# Substitutions in a minibinder against Mesorhabditis diphosphoinositol-polyphosphate diphosphatase

The target is diphosphoinositol-polyphosphate diphosphatase from Mesorhabditis.

Target sequence: MDESLIASTSSLSSSSSSTISSTICGGKPLWKQSKHNGERLLDRDGYRQRAAALCLRRGQKSIEVLLINGGTEGEWVVPGGGVERAESPLDAAVRELEEEAGVRGDVLGTIGVFEEGHRKRRSSLVVLSPKEELKVWEEGALGRQRRWMSMDEAILLVKDSHKPILQAIPYN

Starting binder sequence: MSKITLKAVLEKIGNDEKLIDIFFDFLEEQVEYNRKLKEKYEKEGKKPSAEDFPILPYDPDELEEERRELFLKLAEKLEKESQ

Predicted starting complex, target first:
Amino acid sequence: MDESLIASTSSLSSSSSSTISSTICGGKPLWKQSKHNGERLLDRDGYRQRAAALCLRRGQKSIEVLLINGGTEGEWVVPGGGVERAESPLDAAVRELEEEAGVRGDVLGTIGVFEEGHRKRRSSLVVLSPKEELKVWEEGALGRQRRWMSMDEAILLVKDSHKPILQAIPYN
Amino acid sequence: MSKITLKAVLEKIGNDEKLIDIFFDFLEEQVEYNRKLKEKYEKEGKKPSAEDFPILPYDPDELEEERRELFLKLAEKLEKESQ
Repeated sequence: MDESLIASTSSLSSSSSSTISSTICGGKPLWKQSKHNGERLLDRDGYRQRAAALCLRRGQKSIEVLLINGGTEGEWVVPGGGVERAESPLDAAVRELEEEAGVRGDVLGTIGVFEEGHRKRRSSLVVLSPKEELKVWEEGALGRQRRWMSMDEAILLVKDSHKPILQAIPYN
Repeated sequence: MSKITLKAVLEKIGNDEKLIDIFFDFLEEQVEYNRKLKEKYEKEGKKPSAEDFPILPYDPDELEEERRELFLKLAEKLEKESQ
């Protein structure tokens, strides 16, 4: 889901009774409307340069990955966003993980580049370890949720366009 | 010949609790290694890029020898414990 023009709404929502629908204004979730509009970097063939934050932790019986809810009910997505002019893809992954999922992570490394051809996006897939999970974070204050999932659950629930990111991480 | 990828590592690990432990011990070592490498880059005035920190590269033959040895060490530990 692409960024859109920012609505002028600066604060919203009662967290005690909120659902995803109560944090939506103008047909889009509030976190989509208030998204920071940094300069986008393009590759030489016009693809947007992005970073995806694959944050992994040890679960009790599986490796777990952190997802955030998307713009549609029941939709989950891998945290990530555009790389800004003055940052590396690694920095972008760290920043996006904190902004979107409320986790401060340490970069472990990269897997490679994942292309979304029909959207002309190239995402550096950055693997992170969680260092701190914040109870209050930028998009969480706007109603965005985060959820640790087993790889099996994540592959089932993640947005179709993001499944290839997780399908590089099989289960058995 | 398959590339060494996060996919290949996770396939080998599966849901084996012992292999999961080995993987996360490796990840903790990578955090410390990468912290030191980032300090080195800052001291040299370099900005890190995604290519500087491959964890499970698509093509391990393109890694510098030291980094390749780190990944081979993980593979060795996983092999030892998977018998």

All structures and binding outcomes here are predictions, with no experimental measurements behind them.

## Step 1

In binder helix 2, p.Leu27Ala is strongly favored by the calculation and becomes the incumbent. Alanine retains leucine's contact with target Leu108, whose backbone now hydrogen-bonds to binder Gln30. Binder Phe24 also reaches target Leu56, and binder Thr5 meets target Pro170. The smaller side chain probably lets the helix settle closer.

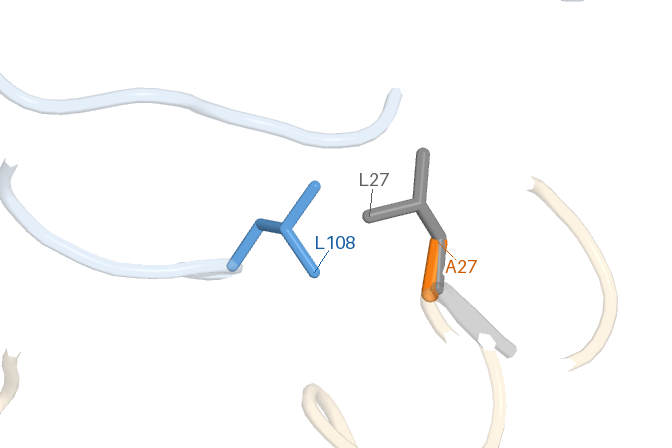
Binder p.Leu27Ala beside target Leu108, with the old side chain gray, the new one orange and target residues blue. Here and below, any dashes link polar atoms that lie close in one sampled model; the description keeps to bonds found in a majority of the models.

## Step 2

With p.Ile55Pro in the binder loop, predicted binding is much weaker. Isoleucine lies against target residues Leu108 through Ile111 and Val127, pairing its backbone with that of target Thr110. Proline holds no lasting contact, and the binder shifts. Its constrained ring and missing amide hydrogen plausibly disrupt the pairing.

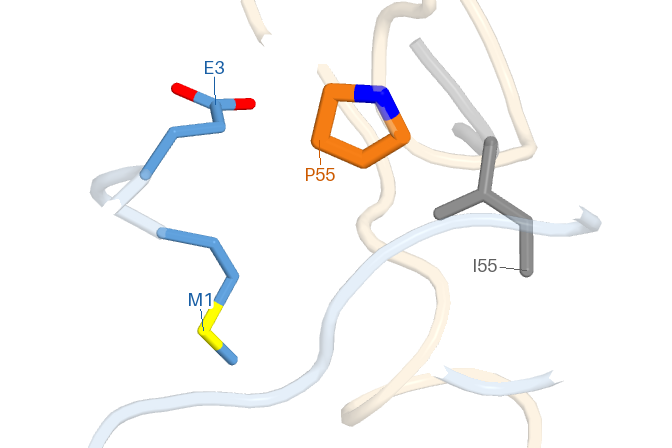
Binder p.Ile55Pro with target Met1 and Glu3, the old binder overlaid on the new pose.

## Step 3

The helix 1 substitution p.Leu6Ala comes out far behind in the prediction. Leucine rests on target Ile111, whereas alanine has no steady partner. A methyl group appears too short to reach this hydrophobic surface.

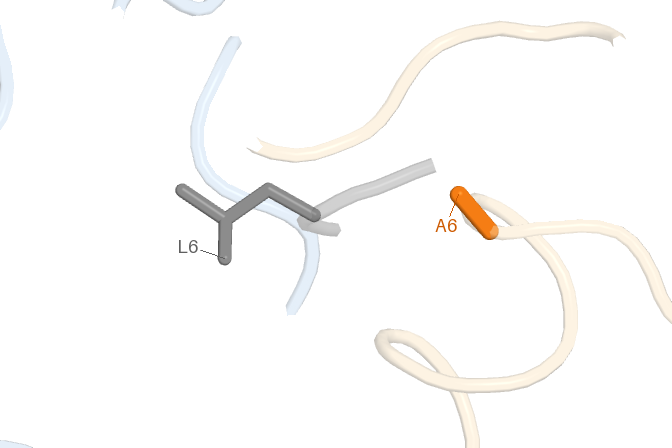
Binder p.Leu6Ala, the old binder overlaid on the new pose, with no target residue near enough to draw.

## Step 4

Together, p.Phe24Leu in helix 2 and p.Phe53Trp and p.Ile55Tyr in the loop are strongly disfavored by the calculation. Binder position 24 keeps target Arg58 but loses Leu56, Arg57 and Ile63. Both loop positions give up their backbone bonds to target Thr110, position 53 leaves target Leu90, and the binder moves. No single substitution can be blamed.

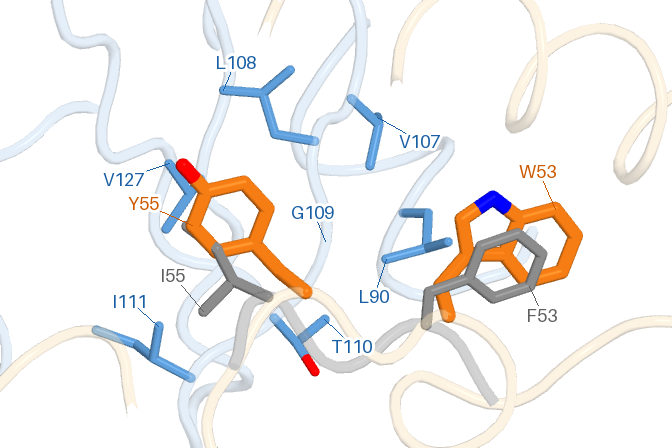
Binder p.Ile55Tyr and p.Phe53Trp with target Leu90, Val107 through Ile111, and Val127.

## Step 5

In helix 2, p.Ala27Arg is predicted to be very harmful. Alanine sits against target Leu108, but the arginine variant cannot be placed reliably, so its contacts are unknown. A long, charged side chain probably fits poorly where even leucine seems too large.

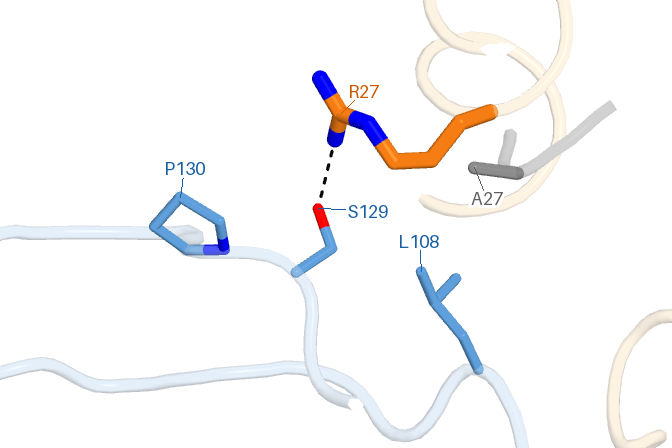
Binder p.Ala27Arg with target Leu108, Ser129 and Pro130.

## Step 6

Predicted binding is stronger with the loop substitution p.Ile55Phe, which joins Ala27 in the incumbent. Phenylalanine no longer packs against target Thr110 but preserves the backbone bond to it, along with contacts to target Leu108, Gly109, Ile111 and Val127. The ring may fill this nonpolar patch more fully. Elsewhere, binder Leu10 gains contact with target Ile63.

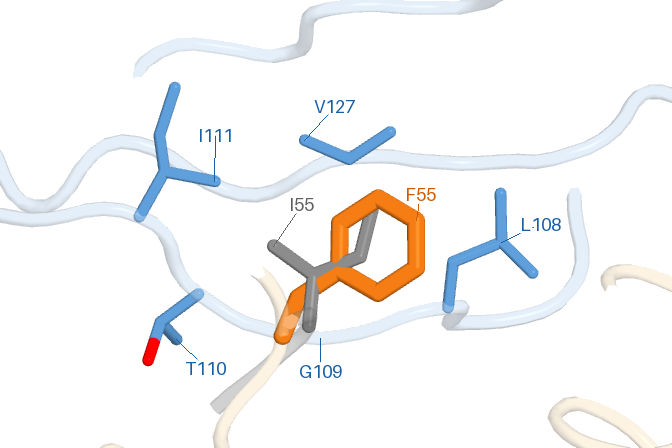
Binder p.Ile55Phe among target Leu108 through Ile111 and Val127.

## Step 7

The calculation disfavors p.Leu56Ile in the binder loop. Leucine only grazes target Thr110 and Ile111, and isoleucine makes no persistent contact. Such marginal contacts do not readily explain the result.

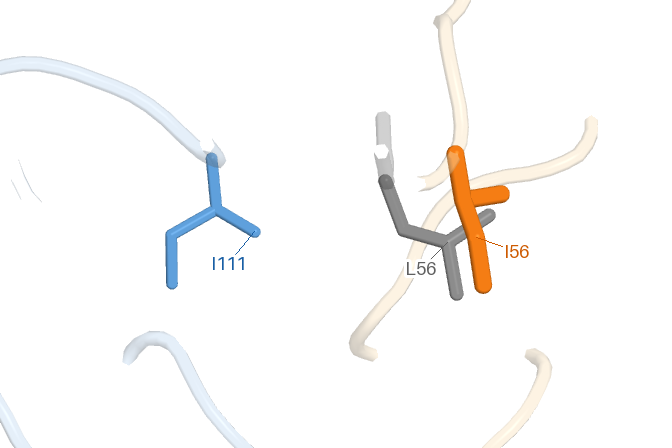
Binder p.Leu56Ile near target Ile111.

## Step 8

Predicted binding becomes far weaker with p.Phe55Tyr. In a displaced pose, this loop residue touches target Leu90 and Gly109, losing Leu108, Ile111, Val127 and the backbone bond to Thr110. Only a hydroxyl has been added, which suggests that the patch cannot accommodate its polarity or extra length.

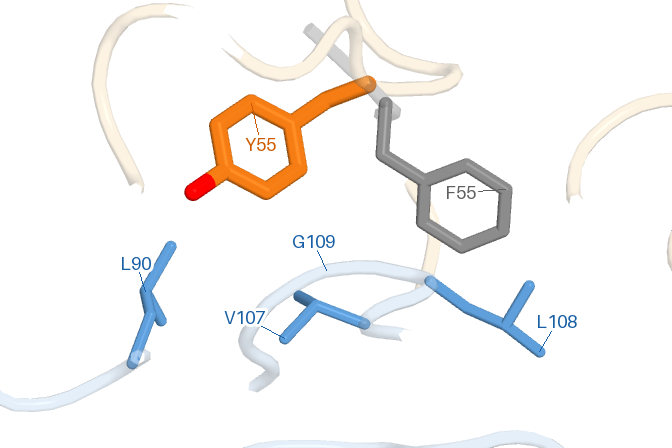
Binder p.Phe55Tyr with target Leu90 and Val107 through Gly109, the old binder overlaid on the new pose.

## Step 9

The combination of p.Ala27Ile, p.Phe53Glu and p.Phe55Met falls far behind the incumbent in the prediction. Binder Ile27 still meets target Leu108, but the binder shifts and both loop positions lose their backbone bonds to target Thr110. Binder Glu53 leaves target Leu90, and binder Met55 merely brushes target Leu108. Crowding in the helix and loss of the loop's aromatic rings could each contribute.

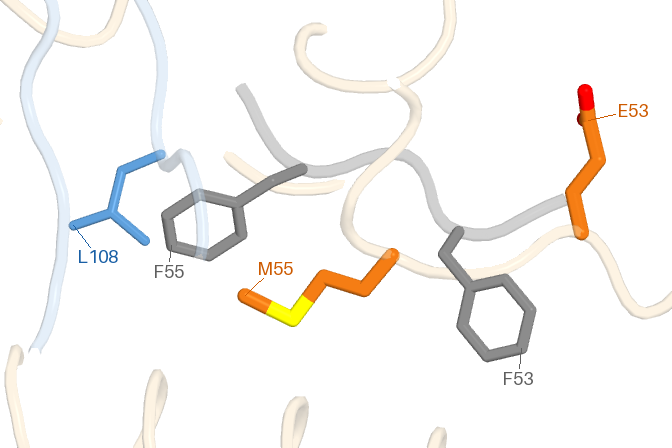
Binder p.Phe55Met and p.Phe53Glu with target Leu108, the old binder overlaid on the new pose.

## Step 10

Combining p.Phe24Tyr in helix 2 with p.Pro54Asp and p.Pro57Lys in the loop is predicted to be very harmful. Binder Tyr24 hydrogen-bonds to the backbone of target Arg57 but loses target Leu56 and Ile63. Where the prolines made glancing contacts, binder Asp54 bonds through its backbone to target Thr110, while binder Lys57 finds no stable partner. The new bonds may not repay lost packing or loop rigidity, though these effects are not separated.

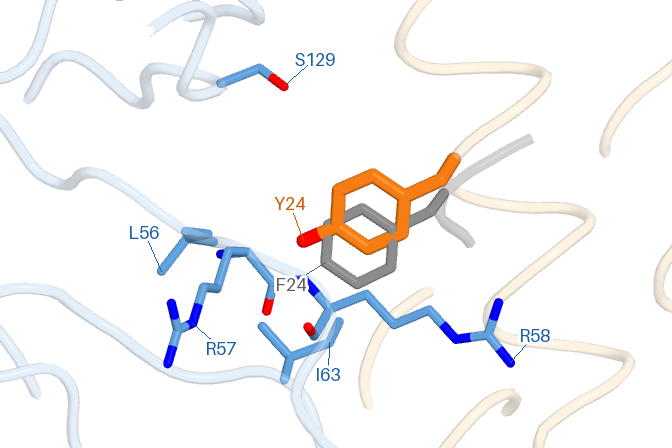
Binder p.Phe24Tyr with target Leu56, Arg57, Arg58 and Ile63.

## Step 11

In helix 2, p.Gln30Met is predicted to be harmless but brings no clear gain, so the incumbent keeps glutamine. Methionine preserves packing against target Leu108 without the hydrogen bond to its backbone. That bond therefore seems dispensable, or replaceable by nonpolar contact.

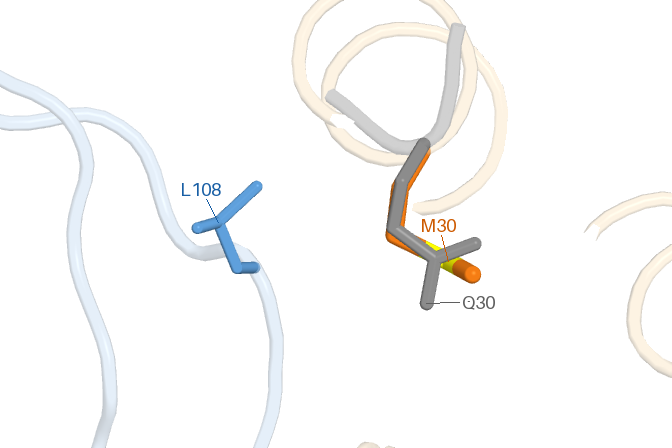
Binder p.Gln30Met beside target Leu108.

## Step 12

The helix 2 substitutions p.Asp21Thr, p.Gln30Ile and p.Asn34Phe are jointly disfavored by the calculation, by a wide margin. Binder position 21 trades its salt bridge with target Arg58 for a hydrogen bond and packing. Binder positions 30 and 34 still touch target Leu108 but lose their hydrogen bonds to the target backbone, and the pose changes. The original polar contacts may collectively keep the helix aligned.

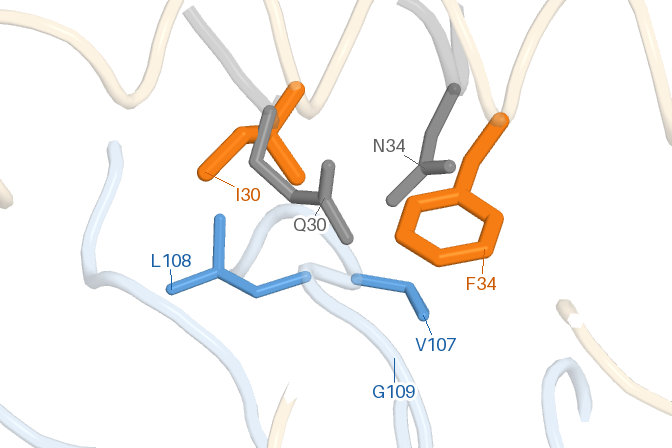
Binder p.Asn34Phe and p.Gln30Ile with target Val107, Leu108 and Gly109.

## Step 13

With p.Lys7Leu in helix 1, predicted binding is weaker. Lysine lies against target Gln167, which leucine scarcely reaches. A longer, flexible side chain with a polar tip may better suit this neighbor.

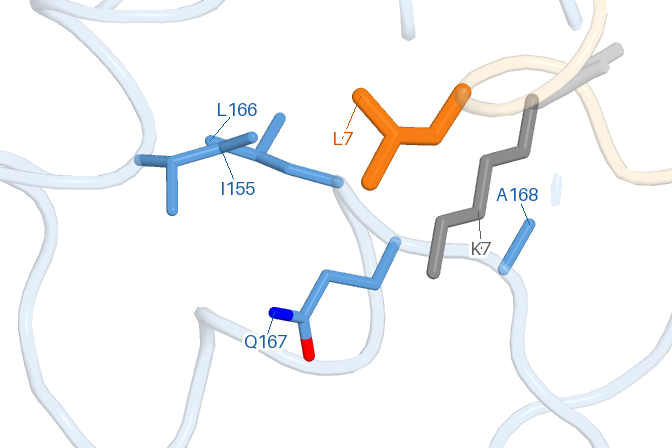
Binder p.Lys7Leu with target Ile155, Leu166, Gln167 and Ala168.

## Step 14

The loop substitutions p.Pro48Leu, p.Pro57Arg and p.Tyr58Gly together come out ahead in the prediction, and all enter the incumbent. Binder Leu48 firms up a faint contact with target Ser88. Binder Arg57 hydrogen-bonds to target Thr110, including its backbone, and lies against it and target Ile111, which proline only skimmed. Position 58 has no steady contact before or after. The gains apparently outweigh losses elsewhere, including the bond from binder Gln30 to target Leu108, but no substitution can be credited alone.

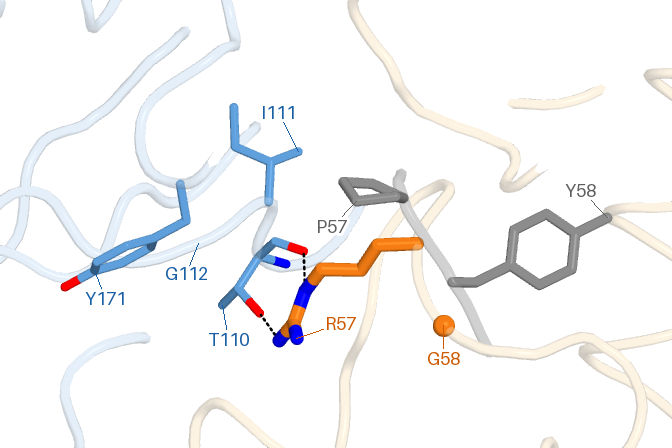
Binder p.Pro57Arg and p.Tyr58Gly with target Thr110, Ile111, Gly112 and Tyr171.

## Step 15

When p.Leu6Phe and p.Leu10Glu in helix 1 accompany p.Phe53Trp in the loop, predicted binding is much weaker. Binder position 6 keeps target Ile111 but exchanges Ala168 for Leu56, and position 10 swaps a slight contact with target Ile63 for one with Met151. Binder Trp53 retains phenylalanine's interactions and adds target Val107. The contacts do not explain so large a decline, although extra bulk or a charge near nonpolar surface might.

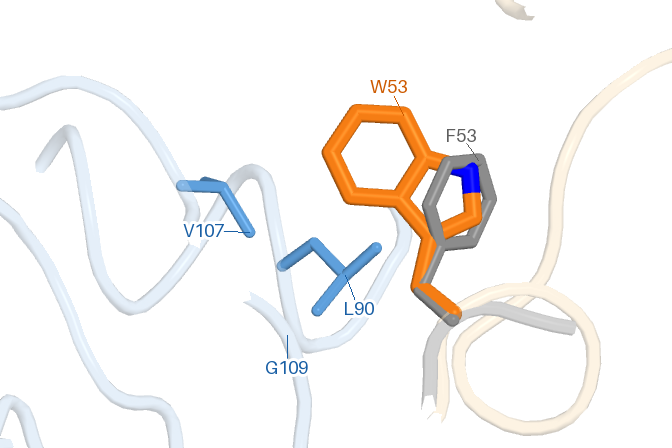
Binder p.Phe53Trp with target Leu90, Val107 and Gly109.

## Step 16

The set p.Lys7Glu, p.Ile20Arg and p.Glu64Asp is heavily disfavored by the calculation. In helix 2, binder Arg20 keeps isoleucine's contacts with target Arg58, Ser62 and Ile63 and adds bonds to the backbones of target Gln60 and Lys61. Binder position 7 still touches target Ala168, position 64 remains without a steady partner, and binder Arg57 loses its packing against target Thr110. Repulsion of Arg20 by target Arg58 and Lys61 is possible, but the cause is unresolved.

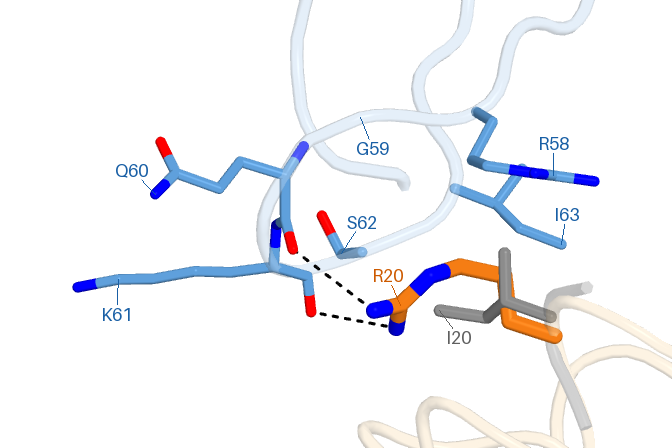
Binder p.Ile20Arg beside target Arg58 through Ile63.

## Final design and target preferences

The best design is the incumbent from step 14, carrying p.Leu27Ala, p.Pro48Leu, p.Ile55Phe, p.Pro57Arg and p.Tyr58Gly. Its interface is confidently modelled, and its predicted binding is far stronger than that of the starting binder.

Final binder sequence: MSKITLKAVLEKIGNDEKLIDIFFDFAEEQVEYNRKLKEKYEKEGKKLSAEDFPFLRGDPDELEEERRELFLKLAEKLEKESQ

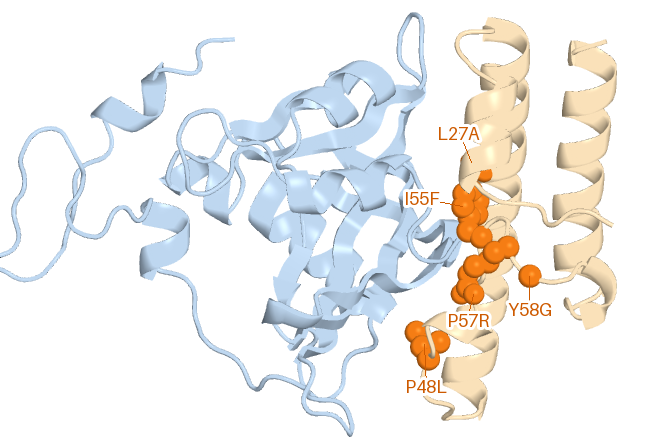
The final complex, with the target pale blue, the binder pale orange and side chains that differ from the start as orange spheres.

The predictions favor a binder that covers the target strand from Val107 to Ile111 and pairs its loop backbone, at positions 53 and 55, with target Thr110. Single substitutions support a small residue at binder position 27, phenylalanine at 55, leucine at 6 and 56, and lysine at 7, while position 30 tolerates methionine.

Combined substitutions give less direct support to binder Phe24 against target Leu56 and Ile63, binder Phe53 against target Leu90, and nonpolar binder Ile20 against target Ile63. The same caution applies to binder Asp21 opposite target Arg58, binder Asn34 bonding to the strand, and the loop set of Leu48, Arg57 and Gly58.

The predictions argue against bulk at binder position 27, proline or tyrosine at 55, and truncation at 6. Added hydrogen bonds alone do not ensure stronger predicted binding, and every variant that shifts the pose falls far behind.